The site on the bacterial UPF0102 protein SAMN05660206_108129 posed a mixed chemical problem. A strand edge offered backbone hydrogen bonds, while the helix beside it presented nonpolar surface among charged side chains that are costly to shield from water. All structures and binding effects described here were inferred by computation, not observed.

Target sequence: MATHLQLGQFGEQEAKRYLEAQAYQILATNWRYKHWEVDIIAKDADILVFVEVKIRTSTAFGEPFSFVDERKQRNLIKAAEAYLRINGHEGDIRFDIVSIHVQNNKEANVQLIKDAFWSN

Starting minibinder, 84 residues: QLPGYDNAVVLEERERGGVRARVYEAINRRTGRLDYVLEVSQPGIPPEILYTINVQDKTPEQKLKALEFLLERAEWHIDLQLAQ

A model of the two together, with the target as the first chain:
């Protein structure tokens, strides 16, 4: 049986490859600086995108898989600010979610939600 | 025929051992944009969309890369189902 670490590594790699197929340019994966963390940092054309990868394995009903609670949202915004201070960027930034539902530990169902903090 | 989509056209299809995968080009009804859509099916299991990729305003090279990604996943899906 797959371990939780193996599922996390699978989901993050699949998210990276999925975003590449969406024509994103991957700049960093698992970016960490001090206590800030970002799963994927990428460019969608000229837009700098900070991506949260959500991995779900349950078939039972739960929260909508696009949901990011307010605390996680604030932490990601702070992490993006740290990244920008270090690396800079001219132009727009955006926050996206890649939601991955792993079925039977073997296969993904993947959804991209662009501009997830402001989409309505 | 493809839930949530209009004007679906099959670009590619793979089928082995009763397990089928199709890549469509279709208009996303919600956004009005052109998507490539990977749908899988087999007897006794309702069809399911595994991936969608927006290809609106993408270059031919970017569209080809999207298609190649989806076809790789189509083959992977079929292989996984047949190994069971």
């Amino acid at each position: 049986m797959a371990t939780h670490l193996q599922l996390g590594q699978f989901g993050e790699q699949e998210a990276k490859r999925y975003l590449e197929a969406q024509a994103y340019q991957i700049l960093a994966t698992n970016w960490r600086y001090k206590h800030w963390e970002v799963d994927i940092i990428a460019k969608d054309a000229d837009i700098l995108v900070f991506v949260e990868v959500k991995i779900r394995t349950s078939t039972a009903f739960g929260e909508p898989f696009s949901f990011v609670d307010e605390r996680k949202q604030r932490n990601l915004i702070k992490a993006a600010e740290a990244y920008l201070r270090i690396n800079g960027h001219e132009g727009d930034i955006r926050f996206d979610i890649v939601s991955i539902h792993v079925q039977n530990n073997k296969e993904a169902n993947v959804q991209l939600i662009k501009d997830a903090f402001w989409s309505n | 025929q493809l839930p949530g989509y209009d004007n679906a056209v099959v670009l590619e299809e793979r089928e082995r051992g009763g397990v089928r995968a199709r890549v469509y080009e279709a208009i996303n009804r919600r956004t009005g944009r052109l998507d490539y859509v990977l749908e899988v099916s087999q007897p006794g299991i309702p069809p399911e969309i595994l991936y969608t990729i927006n290809v609106q305003d993408k270059t031919p090279e970017q569209k080809l890369k999207a298609l190649e990604f989806l076809l790789e996943r189509a083959e992977w899906h079929i292989d996984l189902q047949l190994a069971q």

The binder's fourth strand paired with the target's strand edge at Val110, and its helix lay against the target's helix. Each variant was made from the best design so far and compared with it.

## Variant 1: H77A

His77, in the binder's helix, hydrogen-bonded to and rested against target Glu107. With alanine there, predicted binding was improved. Ala77 made no lasting contact, but binder Tyr51 gained a hydrogen bond to Glu107, suggesting that the smaller residue let the interface resettle. H77A was carried forward.

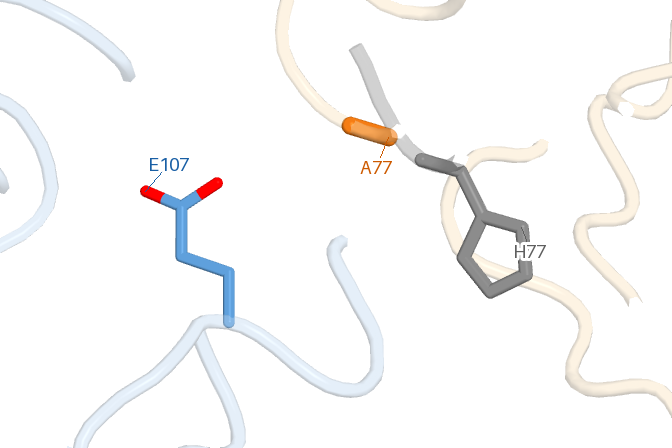
H77A beside target Glu107, with the old side chain gray, the new one orange and target residues blue. Dashes in these pictures mark polar contacts in a single prediction; the text goes by what most predictions agree on, which may be fewer bonds.

## Variant 2: K58A+F69I

Binder loop residue Lys58 hydrogen-bonded to the backbone of target Gln22, and helix residue Phe69 lay against target Arg17, Tyr18 and Ala21. The variant ranked far worse, and no reliable binding pose emerged. Loss of the ring's broad contact was a plausible cause, though the two replacements were not separated.

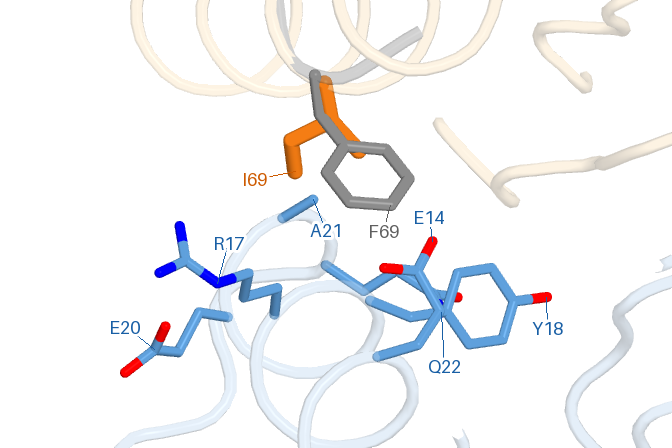
F69I overlaid on the earlier pose, near target Arg17, Tyr18 and Ala21.

## Variant 3: I53N+F69I

The same Phe69 replacement was paired with a change at binder strand residue Ile53, which touched target Tyr18 and Gln22. Predicted affinity fell sharply. The binder could not be placed with confidence, perhaps because both replacements reduced the nonpolar cover around target Tyr18.

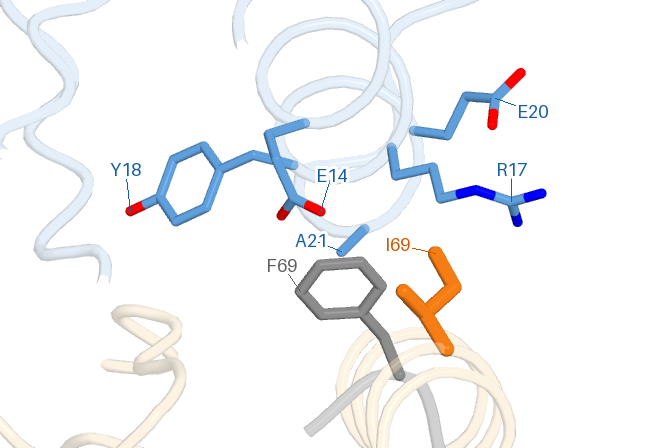
F69I with target Glu14, Arg17, Tyr18 and Ala21.

## Variant 4: T52W+Q81R

Binder strand residue Thr52 hydrogen-bonded through its backbone to target Tyr18, while helix residue Gln81 only grazed target Lys106. The modelled interface improved. Trp52 kept that bond, added another to target Gln22 and lay against target Leu112, and Arg81 formed a salt bridge with target Glu107. Nonpolar burial, charge pairing or both could have been responsible. Both replacements were kept.

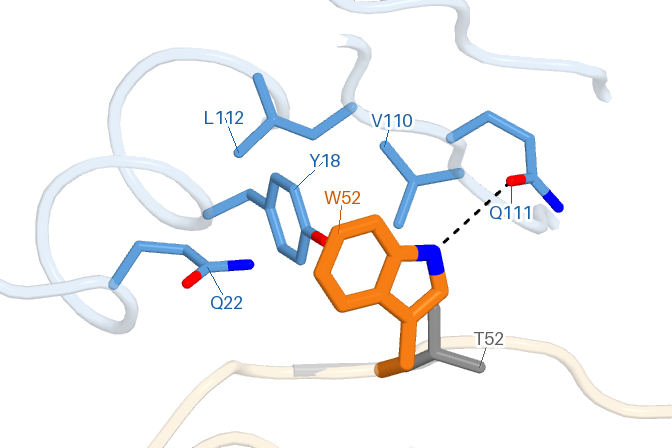
T52W with target Tyr18, Gln22, Gln111 and Leu112.

## Variant 5: Y51S+F69Q

Tyr51, on the binder's strand, hydrogen-bonded to target Glu14 and touched target Tyr18, Ala108 and Val110; binder Phe69 covered the target's helix. Predicted binding was greatly reduced, with no dependable pose. Exchanging both rings for smaller polar groups probably removed much of the nonpolar core of the interface.

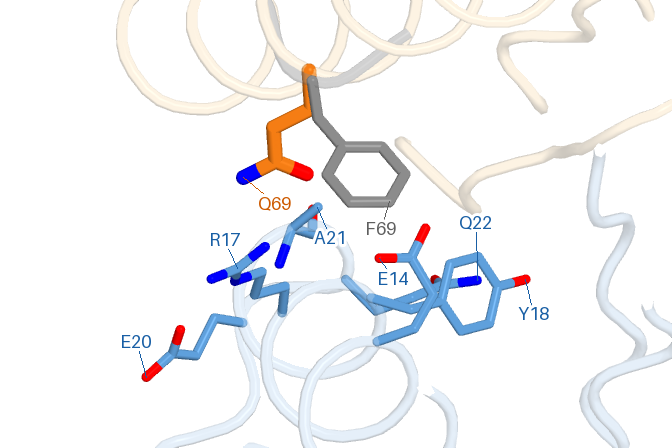
F69Q overlaid on the earlier pose, near target Arg17, Tyr18 and Ala21.

## Variant 6: L64R

Leu64, in the binder's helix, had no persistent contact with the target. Predicted binding was essentially unchanged. Arg64 made none either, consistent with a position outside the interface, and the variant was not adopted.

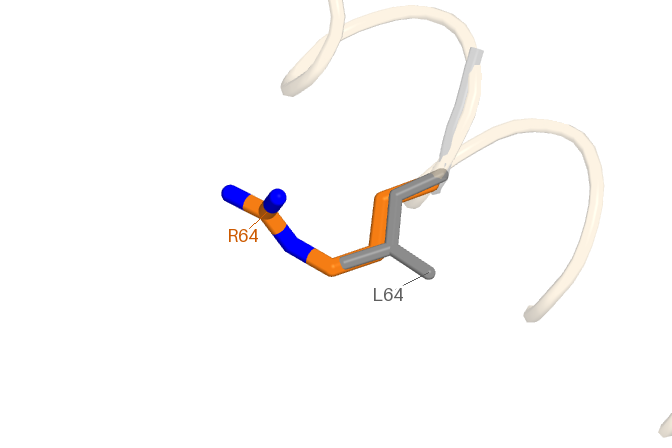
L64R, with no target residue close enough to be drawn.

## Variant 7: L50R+I53T

Binder strand residue Leu50 paired its backbone with target Val110 and touched target Glu107 and Asn109, while binder Ile53 met target Ala21 and Gln22. The variant was predicted to bind far worse and had no well-defined pose. More polar side chains may have weakened the packing at both ends of this strand segment.

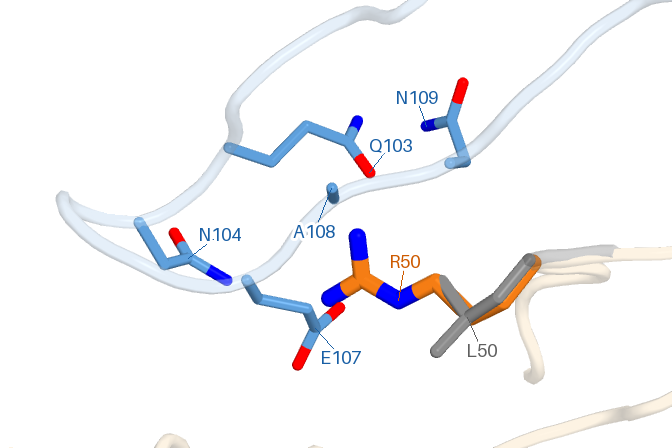
L50R overlaid on the earlier pose, near target Gln103, Glu107 and Asn109.

## Variant 8: F69P

Proline replaced binder Phe69, which contacted target Arg17, Tyr18 and Ala21. The modelled interface deteriorated severely, leaving no credible pose. Proline lacks both the aromatic ring and the backbone amide hydrogen that a helix uses, so lost packing and helix distortion were both possible causes.

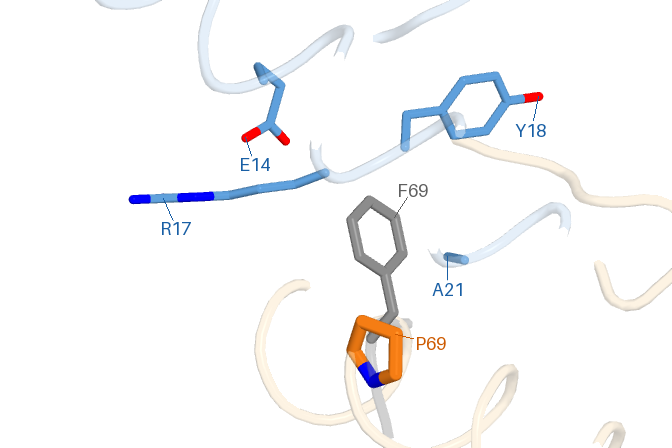
F69P overlaid on the earlier pose, near target Arg17, Tyr18 and Ala21.

## Variant 9: N54D+L64R

Binder strand residue Asn54 hydrogen-bonded through its backbone to target Gln22, whereas binder Leu64 had no steady partner. Predicted affinity rose. Asp54 kept the bond and Arg64 stayed free, so the contacts did not explain the gain. Since L64R alone had been neutral, Asp54 was the likelier contributor, possibly through attraction to nearby target Lys114. Both replacements were carried forward.

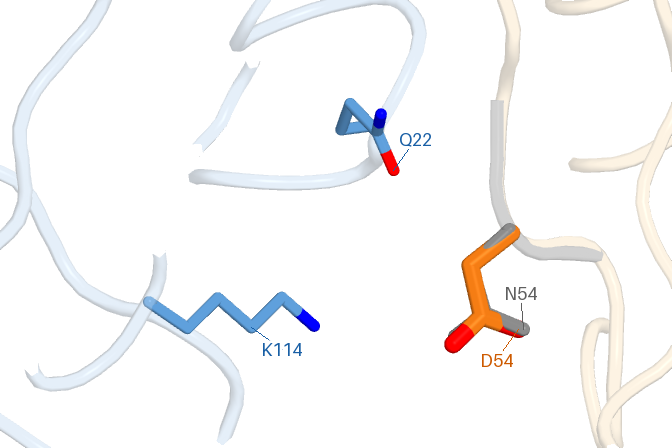
N54D with target Gln22 and Lys114.

## Variant 10: F69D+L80K

In the binder's helix, Phe69 rested on target Arg17, Tyr18 and Ala21, and Leu80 on target Glu107. The pair of replacements ranked far worse. No trustworthy pose remained, plausibly because two nonpolar contacts had given way to charges that prefer water.

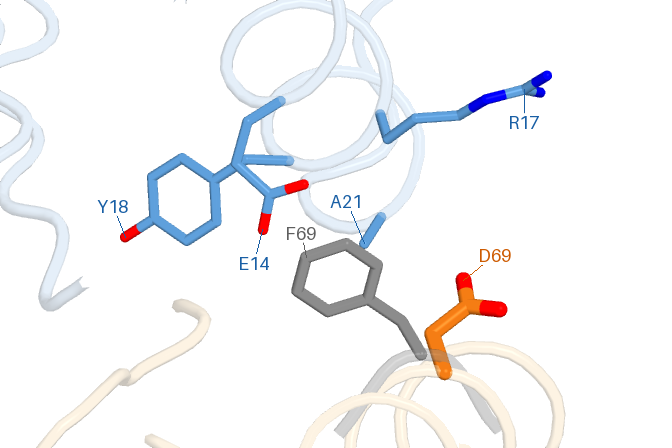
F69D overlaid on the earlier pose, near target Glu14, Arg17 and Tyr18.

## Variant 11: R73K+L80R

Binder helix residue Arg73 formed a salt bridge with target Glu14, and binder Leu80 touched target Glu107. Predicted affinity fell steeply. Lys73 kept the bridge but sat near the like charge of target Arg17, and Arg80 lay against target Lys106. Binder Tyr51 also lost its hydrogen bond to Glu14. This loss and charge repulsion may have outweighed the new target contacts made by binder Glu72 and Trp76.

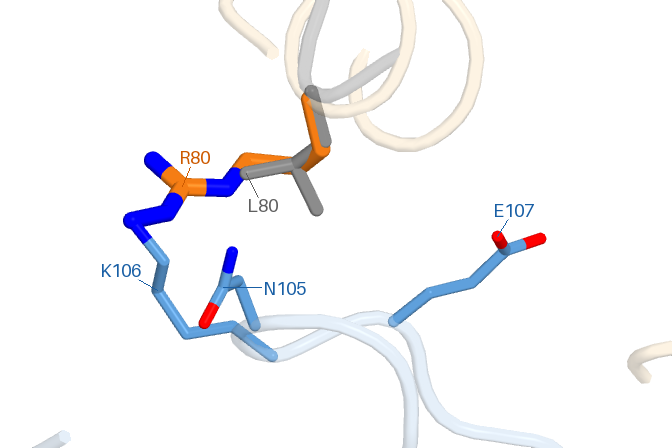
L80R with target Asn105, Lys106 and Glu107.

## Variant 12: F69D

Only binder Phe69, seated on the target's helix, was changed. Predicted binding was greatly reduced, and the binder had no reliable placement. Aspartate was thus damaging even without L80K, probably because a short, charged group could not cover target Tyr18 and Ala21.

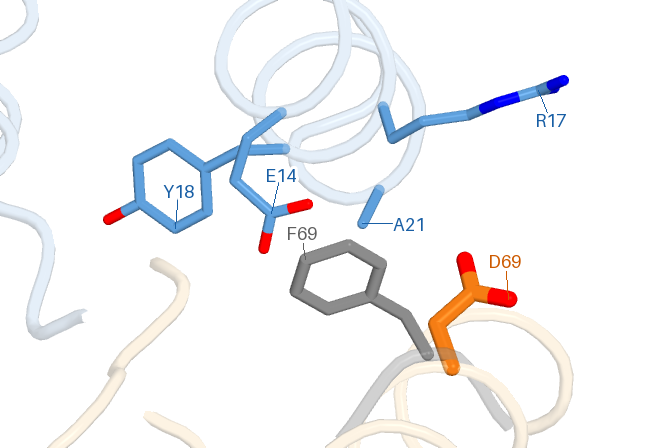
F69D overlaid on the earlier pose, near target Arg17, Tyr18 and Ala21.

## Variant 13: E48N+L50Y

On the binder's strand, Glu48 hydrogen-bonded to target Gln103 and Asn109 and lay near the like-charged target Glu107, which binder Leu50 touched. The variant ranked about the same. Asn48 hydrogen-bonded to Glu107 and the backbone of target Ala108. Tyr50 kept the strand pairing, touched Ala108 and bonded to the backbone of target Lys106. These contacts apparently only offset those lost, and neither replacement was kept.

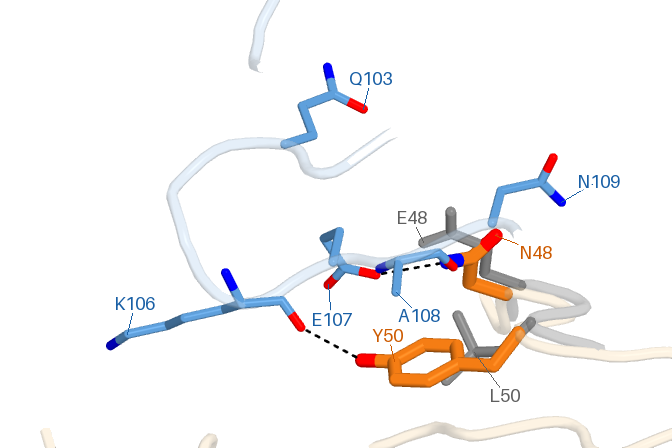
E48N+L50Y with target Gln103, Lys106, Glu107, Ala108 and Asn109.

## Variant 14: Y51F+F69M

Binder Tyr51 hydrogen-bonded to target Glu14 and, like binder Phe69, touched target Tyr18. The modelled interface deteriorated badly, and no pose could be trusted. Both new residues were nonpolar, suggesting that the tyrosine hydroxyl, the flat ring at position 69 or both supplied something that hydrophobicity alone could not.

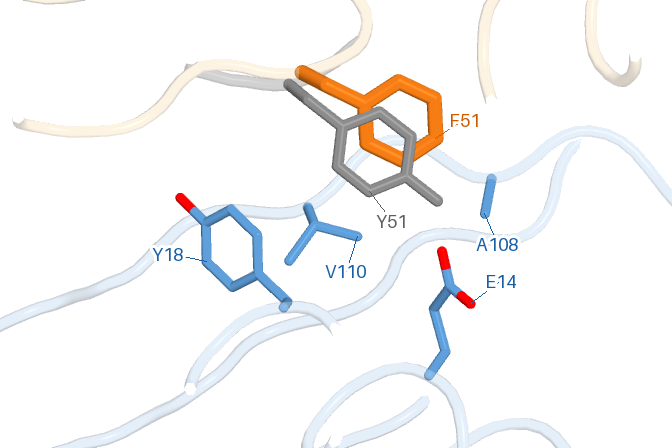
Y51F overlaid on the earlier pose, near target Glu14, Tyr18 and Val110.

## Variant 15: Q62F+F69D

Binder helix residue Gln62 touched target Ala23, just beyond the patch covered by binder Phe69. This combination was predicted to bind far worse, without a convincing pose. F69D alone had done likewise, so Phe62 evidently offered no rescue, and its own effect remained unknown.

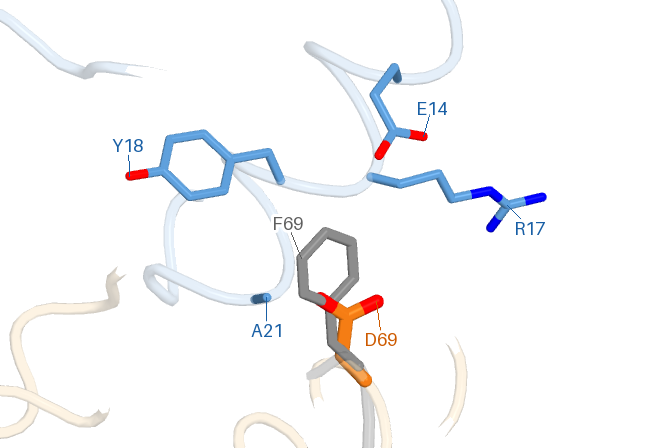
F69D overlaid on the earlier pose, near target Glu14, Tyr18 and Ala21.

## Variant 16: L50D+Y51M

Binder Leu50 lay against target Glu107 and Asn109, and binder Tyr51 against target Glu14, Tyr18 and Val110. Predicted affinity fell a long way, and the pose became uncertain. Repulsion between Asp50 and target Glu107 could have contributed, as could the loss of tyrosine's ring and hydroxyl.

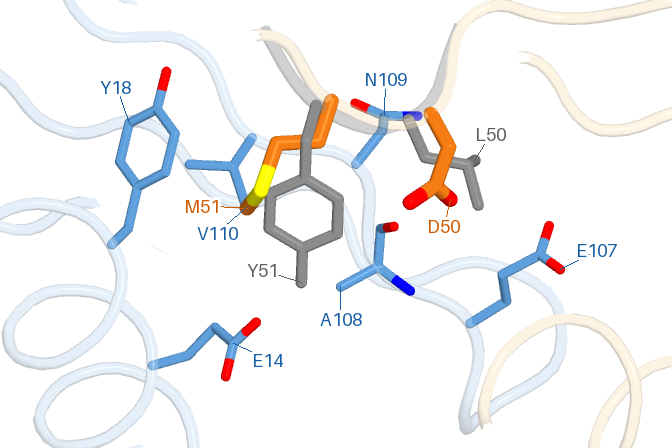
L50D+Y51M overlaid on the earlier pose, near target Glu14, Tyr18, Glu107 and Val110.

## Variant 17: A66V

Ala66, in the binder's helix, only brushed target Ala21. With valine, the design ranked far worse and lacked a dependable pose. The branched side chain may have crowded the gap between the helices or destabilized the binder's own helix.

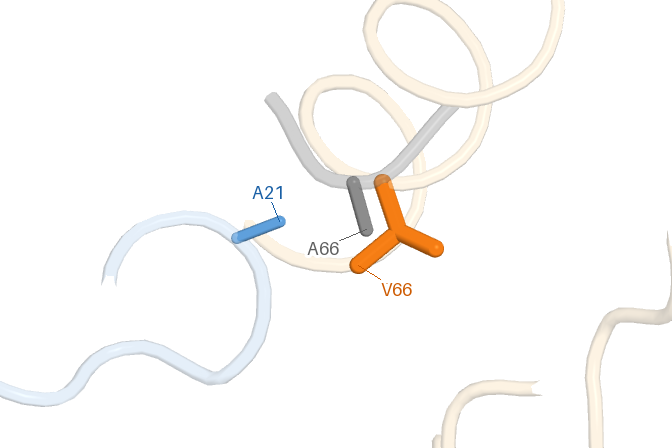
A66V beside target Ala21.

## The final design

Variant 9 was the best overall, carrying T52W+N54D+L64R+H77A+Q81R. It ranked far better than the start, and its interface was predicted with confidence.

Final sequence: QLPGYDNAVVLEERERGGVRARVYEAINRRTGRLDYVLEVSQPGIPPEILYWIDVQDKTPEQKRKALEFLLERAEWAIDLRLAQ

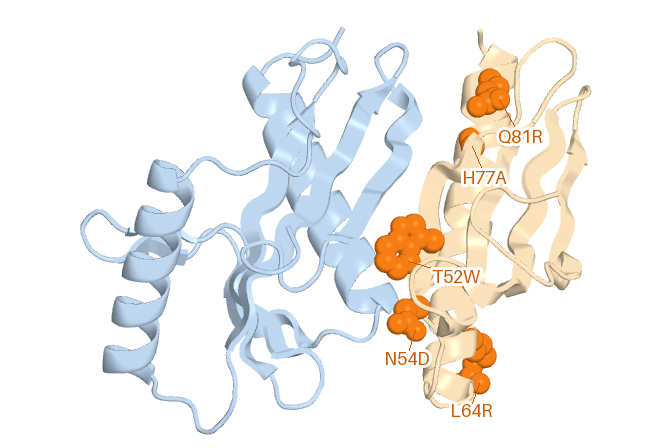
The final complex, with the target pale blue, the binder pale orange and side chains that differ from the start as orange spheres.

The predictions favored a binder strand paired with target Val110, with leucine or tyrosine at position 50, and two aromatic residues around target Tyr18: binder Tyr51, which also bonded to target Glu14, and binder Phe69. Every variant lacking Phe69 ranked far worse, whereas the support for binder Tyr51, nonpolar Ile53 and Leu80, and salt-bridging Arg73 came only from paired replacements.

Around this core, the predictions favored binder Trp52 against target Leu112 together with binder Arg81 against target Glu107, a small residue at 77 and probably an acidic one at 54. They disfavored charge or proline at 69, added bulk at 66 and, less certainly, charged side chains at 50 and 80.